The binder covers a largely helical face of a Pseudomonas carrier domain-containing protein. One helix offers a ridge of hydrophobic side chains, flanked by a short helix-and-loop segment and a longer loop, with acidic residues around the edges.

Target sequence: MKEQILGIIYNAIENENHSLAQPISLEKGENTALYGVGGVLDSMSLVSIVIDVEQMIEEQLGVKMTLVNDSAMSPKRSPFQSVNTFANYILELNAQVSHGR

Starting antibody Fv: VH: QVQLVQSGAEVKKPGASVKVSCKGSGYTFTSQKIHWVRQAPGQRLEWIGEIFPETAKPKYNQKFKGRVTLTVDISASTAYMELSSLRSEDTAVYYCARLLSGDHPGLDIWGQGTLVTVSS VL: DVVMTQSPLSLPVTPGEPASISCRSSQSFPEFLGILFLNWYLQKPGQSPQLLIYGASNRASGVPDRFSGSGSGTDFTLKISRVEAEDVGVYYCMQLLRPPYTFGQGTKVEIK

Folding the sequences together gives this model.
């Protein structure tokens, strides 16, 4: 599960790199910084990636997730600080759906 | 002064193509995305697509994909929108607009608009 | 596609009186990362649209403080505390969250 999620996130980042003045390097893998401290994305670029991830999750895993939601409210506590925090956030949300909450 | 200046009005026959230009000045042209929006008579504004000049990479409203092409000429600080296979319902004013980047997105500078009339 | 629905579509106003314009979205808009991706534009007669409000509630540069925006979820409001003659035109809300980006139908404000 996590490896599939990581692959989806990496693919979404590579797609968005075509729209970035400074493409995001994936050399650090899961530790790649995205948004907030150490990250290079602005809010619209992050939203673009997150929406692409929503679509790819539905297409590849058959699960409808709304990742652009009120739960991700603060830049400081954002689940989008890195690839790793983003992947773990998706896994947490998927576990909640599986348990009915 | 930051501005976007568009090419003049066009009259076209159905089936033709039109290419509208949008020249930016007063800012670093490559640093901000250009969006294209149209307004048919008596209709709401409609988003066509966007292009990032730095990479020349467009994104399109799927409604127009296949008929619209967005390009840039960085050396001329100019964006272009080409719409092909024109129909009478494509009669509209076509606008380019700059997206203000960062955490406060909005179309802050608009071109003056280009009327495209499609009539037989 | 996210549908934006404005009301009223026509708003005649006596100068000096307040005006209120509603914009409703077909999908709830989260405050994502502390940001609402909802804008308001004014298109004065014979002019291009101009940005009035970004982030649902923030005035763009040069916009007088008689303009204010508010709202959350599906319901957003633009208010003009005292309408002036220069405020006539068509007001549009726009969502800039989920492509394709979409506008409301417009609300024509005019002096009666």

Every structure and outcome here is computed rather than measured, with each effect judged from a predicted interface. Numbering is sequential along each chain. Binder residues are marked VH or VL, and unmarked residues belong to the target.

## Variant 1: CDR-H2 and L1

VH F52M comes with VL P30E/E31K. VH Phe52 lies against Ser19, Leu20 and Ala21, VL Pro30 covers Val68 through Asp70, and the VL Glu31 backbone hydrogen-bonds to Asp70. For this binder, the combination is predicted to be about binding-neutral, so the starting design stays.

The methionine misses Leu20, VL Glu30 brings like charge near Asp70, and the bond to Asp70 disappears. The contacts do not explain why this is tolerated.

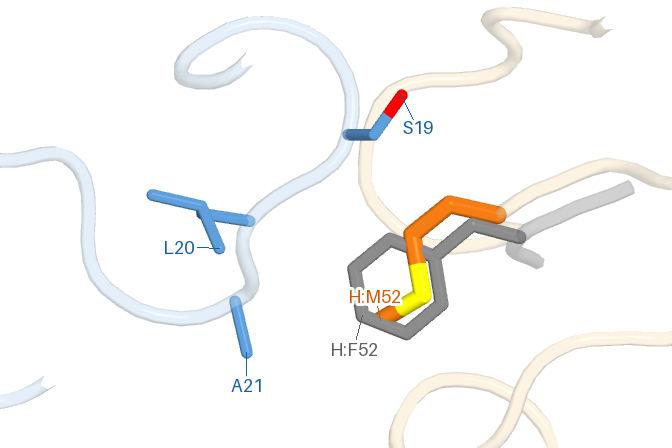
VH F52M beside Ser19, Leu20 and Ala21, with the old side chain gray, the new one orange and target residues blue. Each close-up shows one of several predicted models, with close polar atoms joined by dashes; the text counts only contacts that most of the models share.

## Variant 2: CDR-H3 and L3

VH G102R/D103Y with VL R98H replaces two residues hydrogen-bonded around Asp42 and Ser43, and an arginine that touches Ile51 and pairs with Glu54. The complex is predicted to hold far less tightly than the starting one.

No reliable pose emerges. Crowding in CDR-H3 and loss of the salt bridge are both plausible causes.

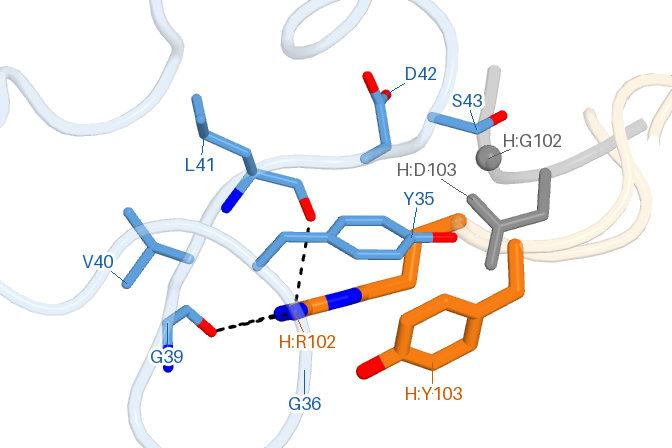
VH G102R/D103Y near Tyr35, Asp42 and Ser43.

## Variant 3: CDR-L1 and L3

VL G34W/L96D/Y101V changes a glycine that shares a backbone hydrogen bond with Met73, and two side chains resting on Met44. If tested, it is expected to come out far behind the starting design.

The pose is too uncertain to read, though an aspartate against hydrophobic Met44 would probably be costly to desolvate.

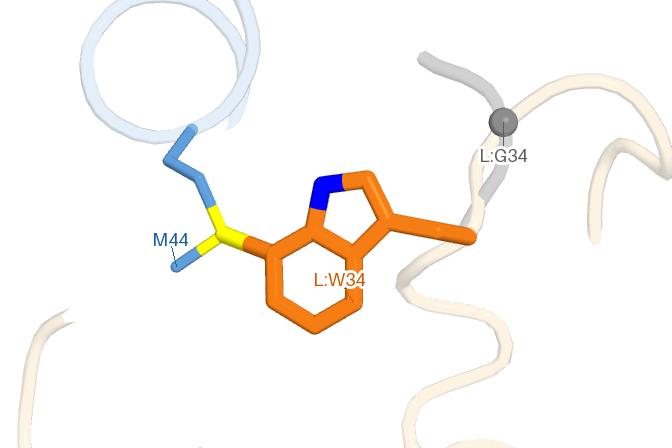
VL G34W with Met44, the old binder laid onto the new pose.

## Variant 4: CDR-H2 and L1

VH E54Y joins VL F29L/E31R. VH Glu54 touches Ala21, VL Phe29 has no consistent target contact, and VL Glu31 bonds to Asp70 through its backbone. This sequence is predicted to bind more tightly and becomes the best design so far.

The substituted positions keep the same contacts, while VH Gly102 loses its bonds to Asp42 and Ser43. Removing two carboxylates and adding an arginine may suit this acidic surface.

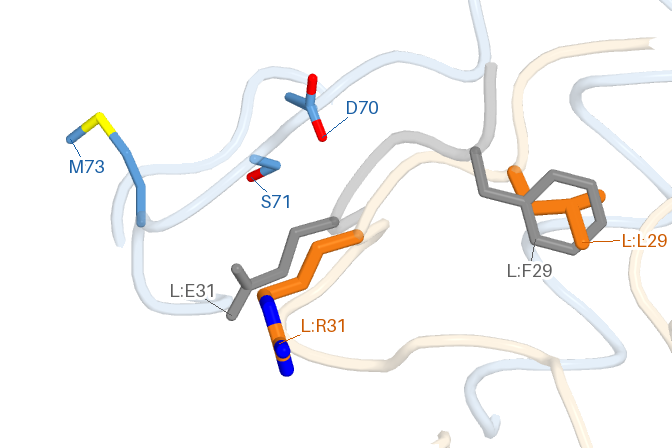
VL F29L/E31R with Asp70, Ser71 and Met73.

## Variant 5: CDR-H2, H3 and L3

Next is VH K57Y/S101T with VL P99R. VH Lys57 leans on His18, while VH Ser101 only grazes Met44, as VL Pro99 does Ile51. The prediction places this variant above the best design so far, and all three substitutions are carried forward.

VH Tyr57 keeps the His18 contact and VL Arg99 reaches Ser48 with a hydrogen bond, although CDR-H3 loses bonds. The new bond or a ring against the histidine could account for the gain.

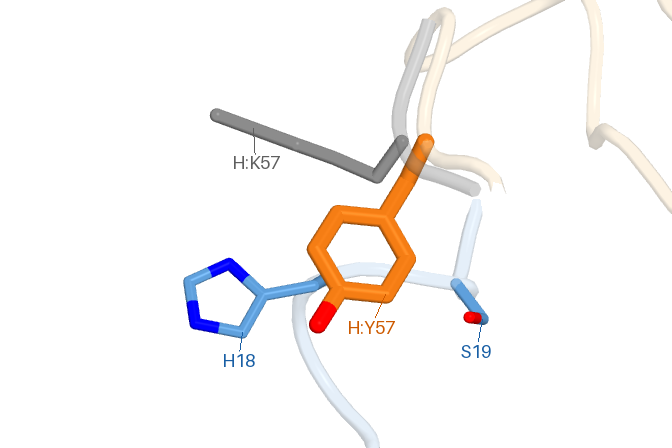
VH K57Y beside His18 and Ser19.

## Variant 6: CDR-H2 and L3

VH T55N accompanies VL L96M/L97W. VH Thr55 rests on His18 and bonds to its backbone, VL Leu96 meets Met44, and VL Leu97 bridges Val47 and Val68. For this binder, the set is predicted to hinder binding and is dropped.

The asparagine adds a bond to the Leu20 backbone but no longer packs against His18. The methionine keeps Met44, and the tryptophan loses Val47. Lost packing may outweigh the added hydrogen bonding.

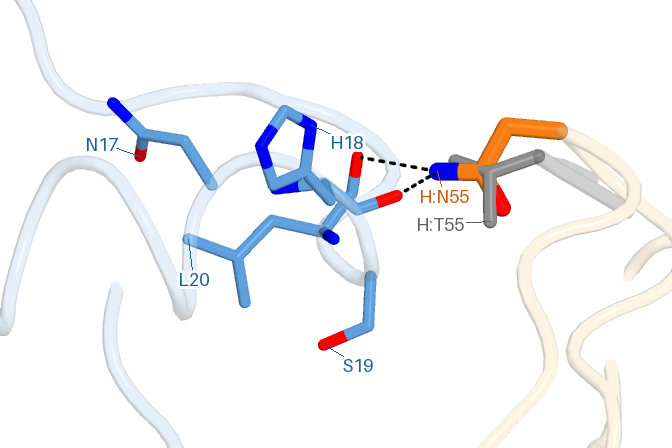
VH T55N alongside Asn17 through Leu20.

## Variant 7: CDR-H2 and L1

VH Y54E/T55N with VL R31E restores the glutamates at the Ala21 and Asp70 contacts and replaces the threonine on His18. The modelled complex binds less tightly than the best design so far.

Both glutamates preserve those contacts, and the asparagine makes the same trade as before. This fits a penalty for negative charge, but VH T55N could also be responsible.

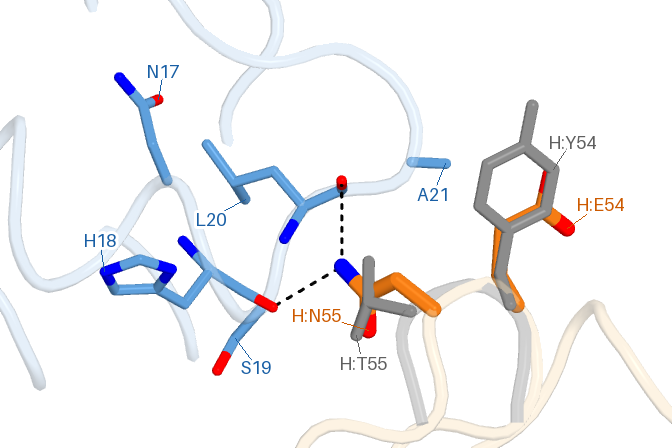
VH Y54E/T55N alongside Asn17 through Ala21.

## Variant 8: CDR-H2 and L3

VH F52L with VL L97I/R98L alters the ring over Ser19 through Ala21, the leucine between Val47 and Val68, and the arginine paired with Glu54. In a test, it would be expected to trail the best design so far.

Each replacement loses a partner: VH Leu52 misses Ser19, VL Ile97 misses Val68, and VL Leu98 keeps Ile51 but cannot form the salt bridge. Any of these could matter.

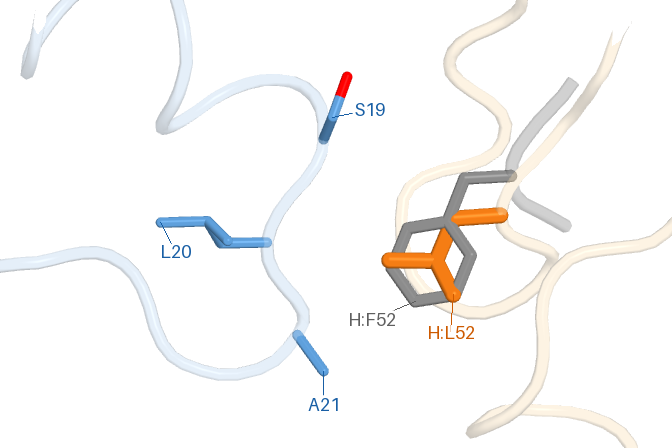
VH F52L beside Ser19, Leu20 and Ala21.

## Variant 9: CDR-L1 and L3

VL P30G/I35V/R99K changes the proline on Val68 through Asp70, an isoleucine brushing Ser43, and the arginine bonded to Ser48. This sequence is computed to bind more loosely than the best design so far.

The valine behaves like the isoleucine, but the glycine only skims Asp70 and the lysine finds no stable partner. Glycine may loosen the loop, and positive charge alone seems insufficient to engage Ser48.

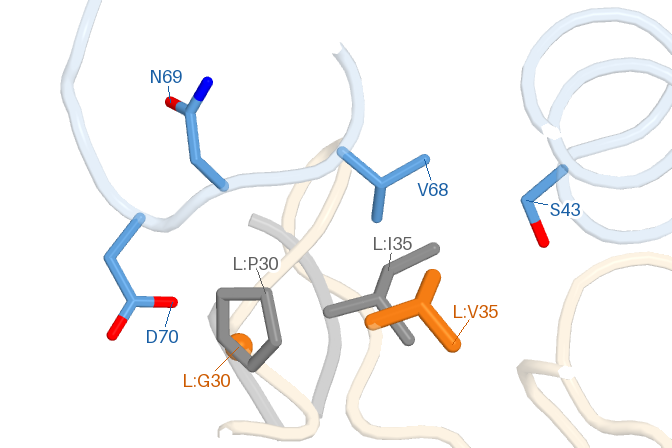
VL P30G/I35V with Ser43 and Val68 through Asp70.

## Variant 10: CDR-H3 and L3

VH P105M comes with VL L97I/Y101S. The proline and tyrosine both flank Met44, and the leucine spans Val47 and Val68. The calculation puts this variant below the best design so far.

VH Met105 still meets Met44, but VL Ser101 falls short, and VL Ile97 touches only Val68. A new salt bridge from VL Arg99 to Asp52 apparently cannot offset the thinner hydrophobic packing.

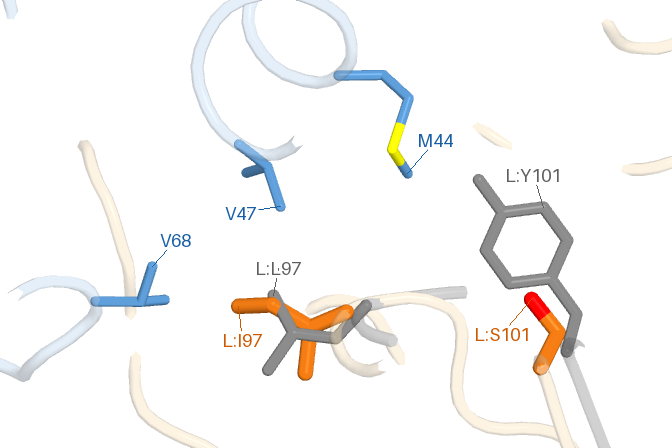
VL L97I/Y101S with Met44, Val47 and Val68.

## Variant 11: CDR-H2 and L3

VH Y57T/K59T with VL R98L replaces the tyrosine on His18 and the basic partners of Glu16 and Glu54. These substitutions are predicted to hinder binding severely relative to the best design so far.

VH Thr57 bonds to the His18 backbone and VL Leu98 retains Ile51, but VH Thr59 disengages. Losing both salt bridges at once is a likely reason.

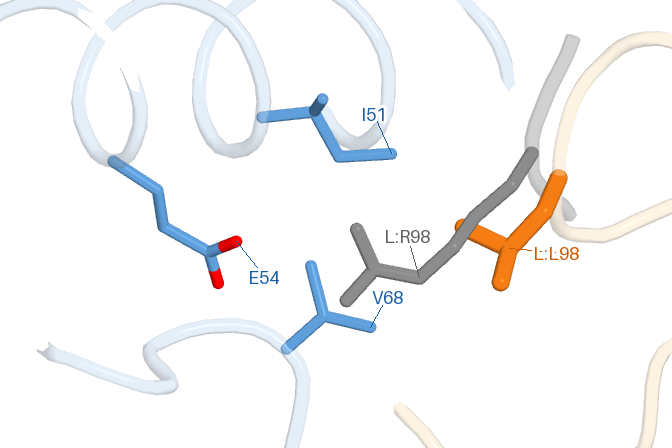
VL R98L with Ile51, Glu54 and Val68.

## Variant 12: CDR-H2, L1 and L3

VH Y57K with VL P30A/R99L affects the contacts with His18, Val68 through Asp70, and Ser48, respectively. The complex is predicted to be much weaker than with the best design so far.

The lysine still touches His18, but the alanine misses Asp70 and the leucine cannot bond to Ser48. Two substitutions from variant 5 vanish along with the proline, and the costs may add up.

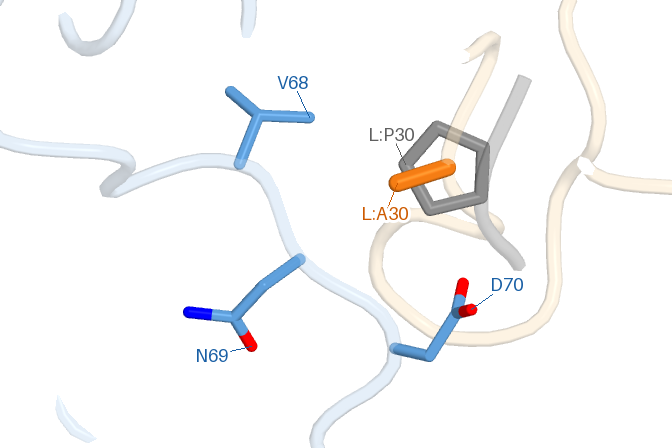
VL P30A beside Val68, Asn69 and Asp70.

## Variant 13: CDR-H2, H3 and L1

VH F52V/G102Q joins VL I35Y. The phenylalanine covers Ser19 through Ala21, the glycine backbone bonds to Ser43 in this comparison, and the isoleucine grazes Ser43. If tested, the variant is expected to fall behind the best design so far.

The valine reaches only Ser19, the glutamine makes no lasting contact, and the tyrosine merely brushes Tyr35 and Ser43. Valine is probably too short here, though its effect is not isolated.

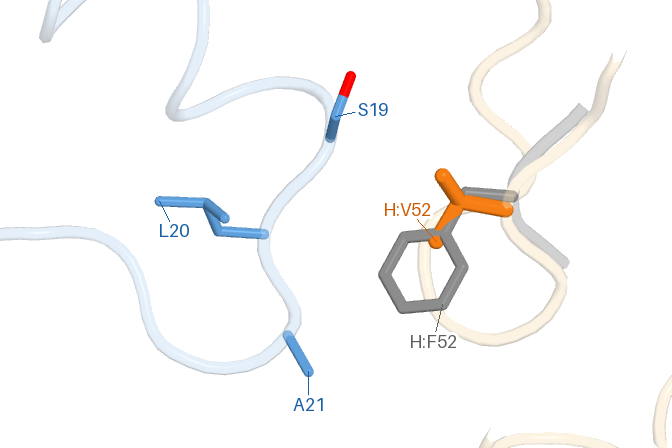
VH F52V beside Ser19, Leu20 and Ala21.

## Variant 14: CDR-H2 and H3

VH Y57K/T101S/G106A changes the tyrosine on His18, a threonine lightly touching Asp42 and Met44, and a glycine without a consistent target partner. This sequence is predicted to bind more loosely than the best design so far.

Contacts shift little and offer no clear explanation. The result agrees with variants 5 and 12 in suggesting a preference for tyrosine over lysine against His18.

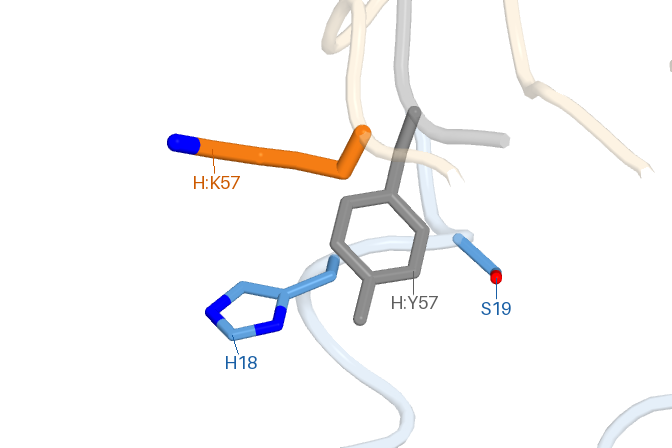
VH Y57K beside His18 and Ser19.

## Variant 15: CDR-H1 and L3

VH S31D accompanies VL L96F/Y101F. The serine has no regular target contact, while the leucine and tyrosine both lie against Met44. The prediction ranks this variant above the best design so far, and it is kept.

Both phenylalanines meet Met44, and VH Asp31 remains unengaged. VH Gly102 and VH Asp103 regain bonds to the Met44 and Ser43 backbones. Aromatic rings suit methionine's polarizable sulfur, so a better pocket is a reasonable inference.

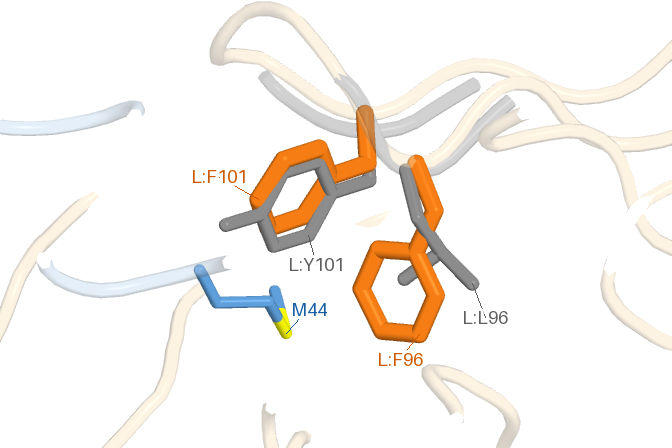
VL L96F/Y101F around Met44.

## What the target asks of a binder

Variant 15 is the best overall, with a confidently modelled interface and far better predicted binding than the start. It carries VH S31D/E54Y/K57Y/S101T and VL F29L/E31R/L96F/P99R/Y101F.

Final sequence: VH: QVQLVQSGAEVKKPGASVKVSCKGSGYTFTDQKIHWVRQAPGQRLEWIGEIFPYTAYPKYNQKFKGRVTLTVDISASTAYMELSSLRSEDTAVYYCARLLTGDHPGLDIWGQGTLVTVSS VL: DVVMTQSPLSLPVTPGEPASISCRSSQSLPRFLGILFLNWYLQKPGQSPQLLIYGASNRASGVPDRFSGSGSGTDFTLKISRVEAEDVGVYYCMQFLRRPFTFGQGTKVEIK

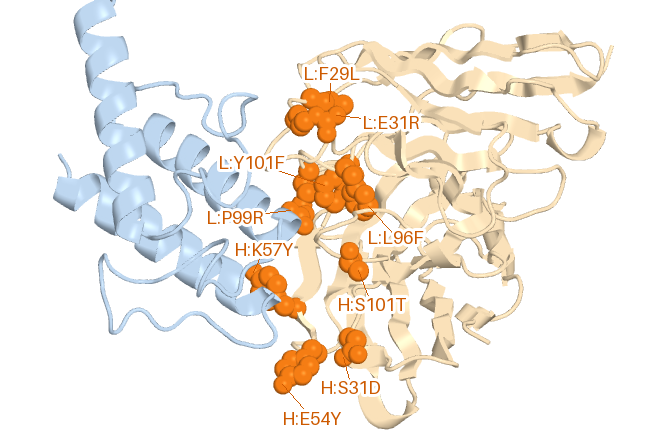
The final complex, target pale blue and binder pale orange, with side chains that differ from the start as orange spheres.

Because substitutions always came in threes, preferences at single positions remain inferences. The predictions favor a hydrophobic enclosure for Met44, built from VL Phe96, VL Phe101, VH Leu99 and VH Pro105. Nearby, VL Leu97 spans Val47 and Val68, as neither isoleucine nor tryptophan does. VL Pro30 fits the longer target loop, while VL Phe32 and VL Leu33, never varied, cover the patch around Phe80.

At the edges, the predictions favor basic VH Lys59 and VL Arg98 opposite Glu16 and Glu54, VL Arg99 at Ser48, and VL Arg31 near Asp70. Along His18 through Ala21, they favor VH Thr55 among aromatic rings at VH 52, 54 and 57, although methionine at VH 52 is tolerated in one combination. They argue against removing the salt bridges, putting small or charged residues in the Met44 pocket, and replacing VH Gly102 with a large side chain.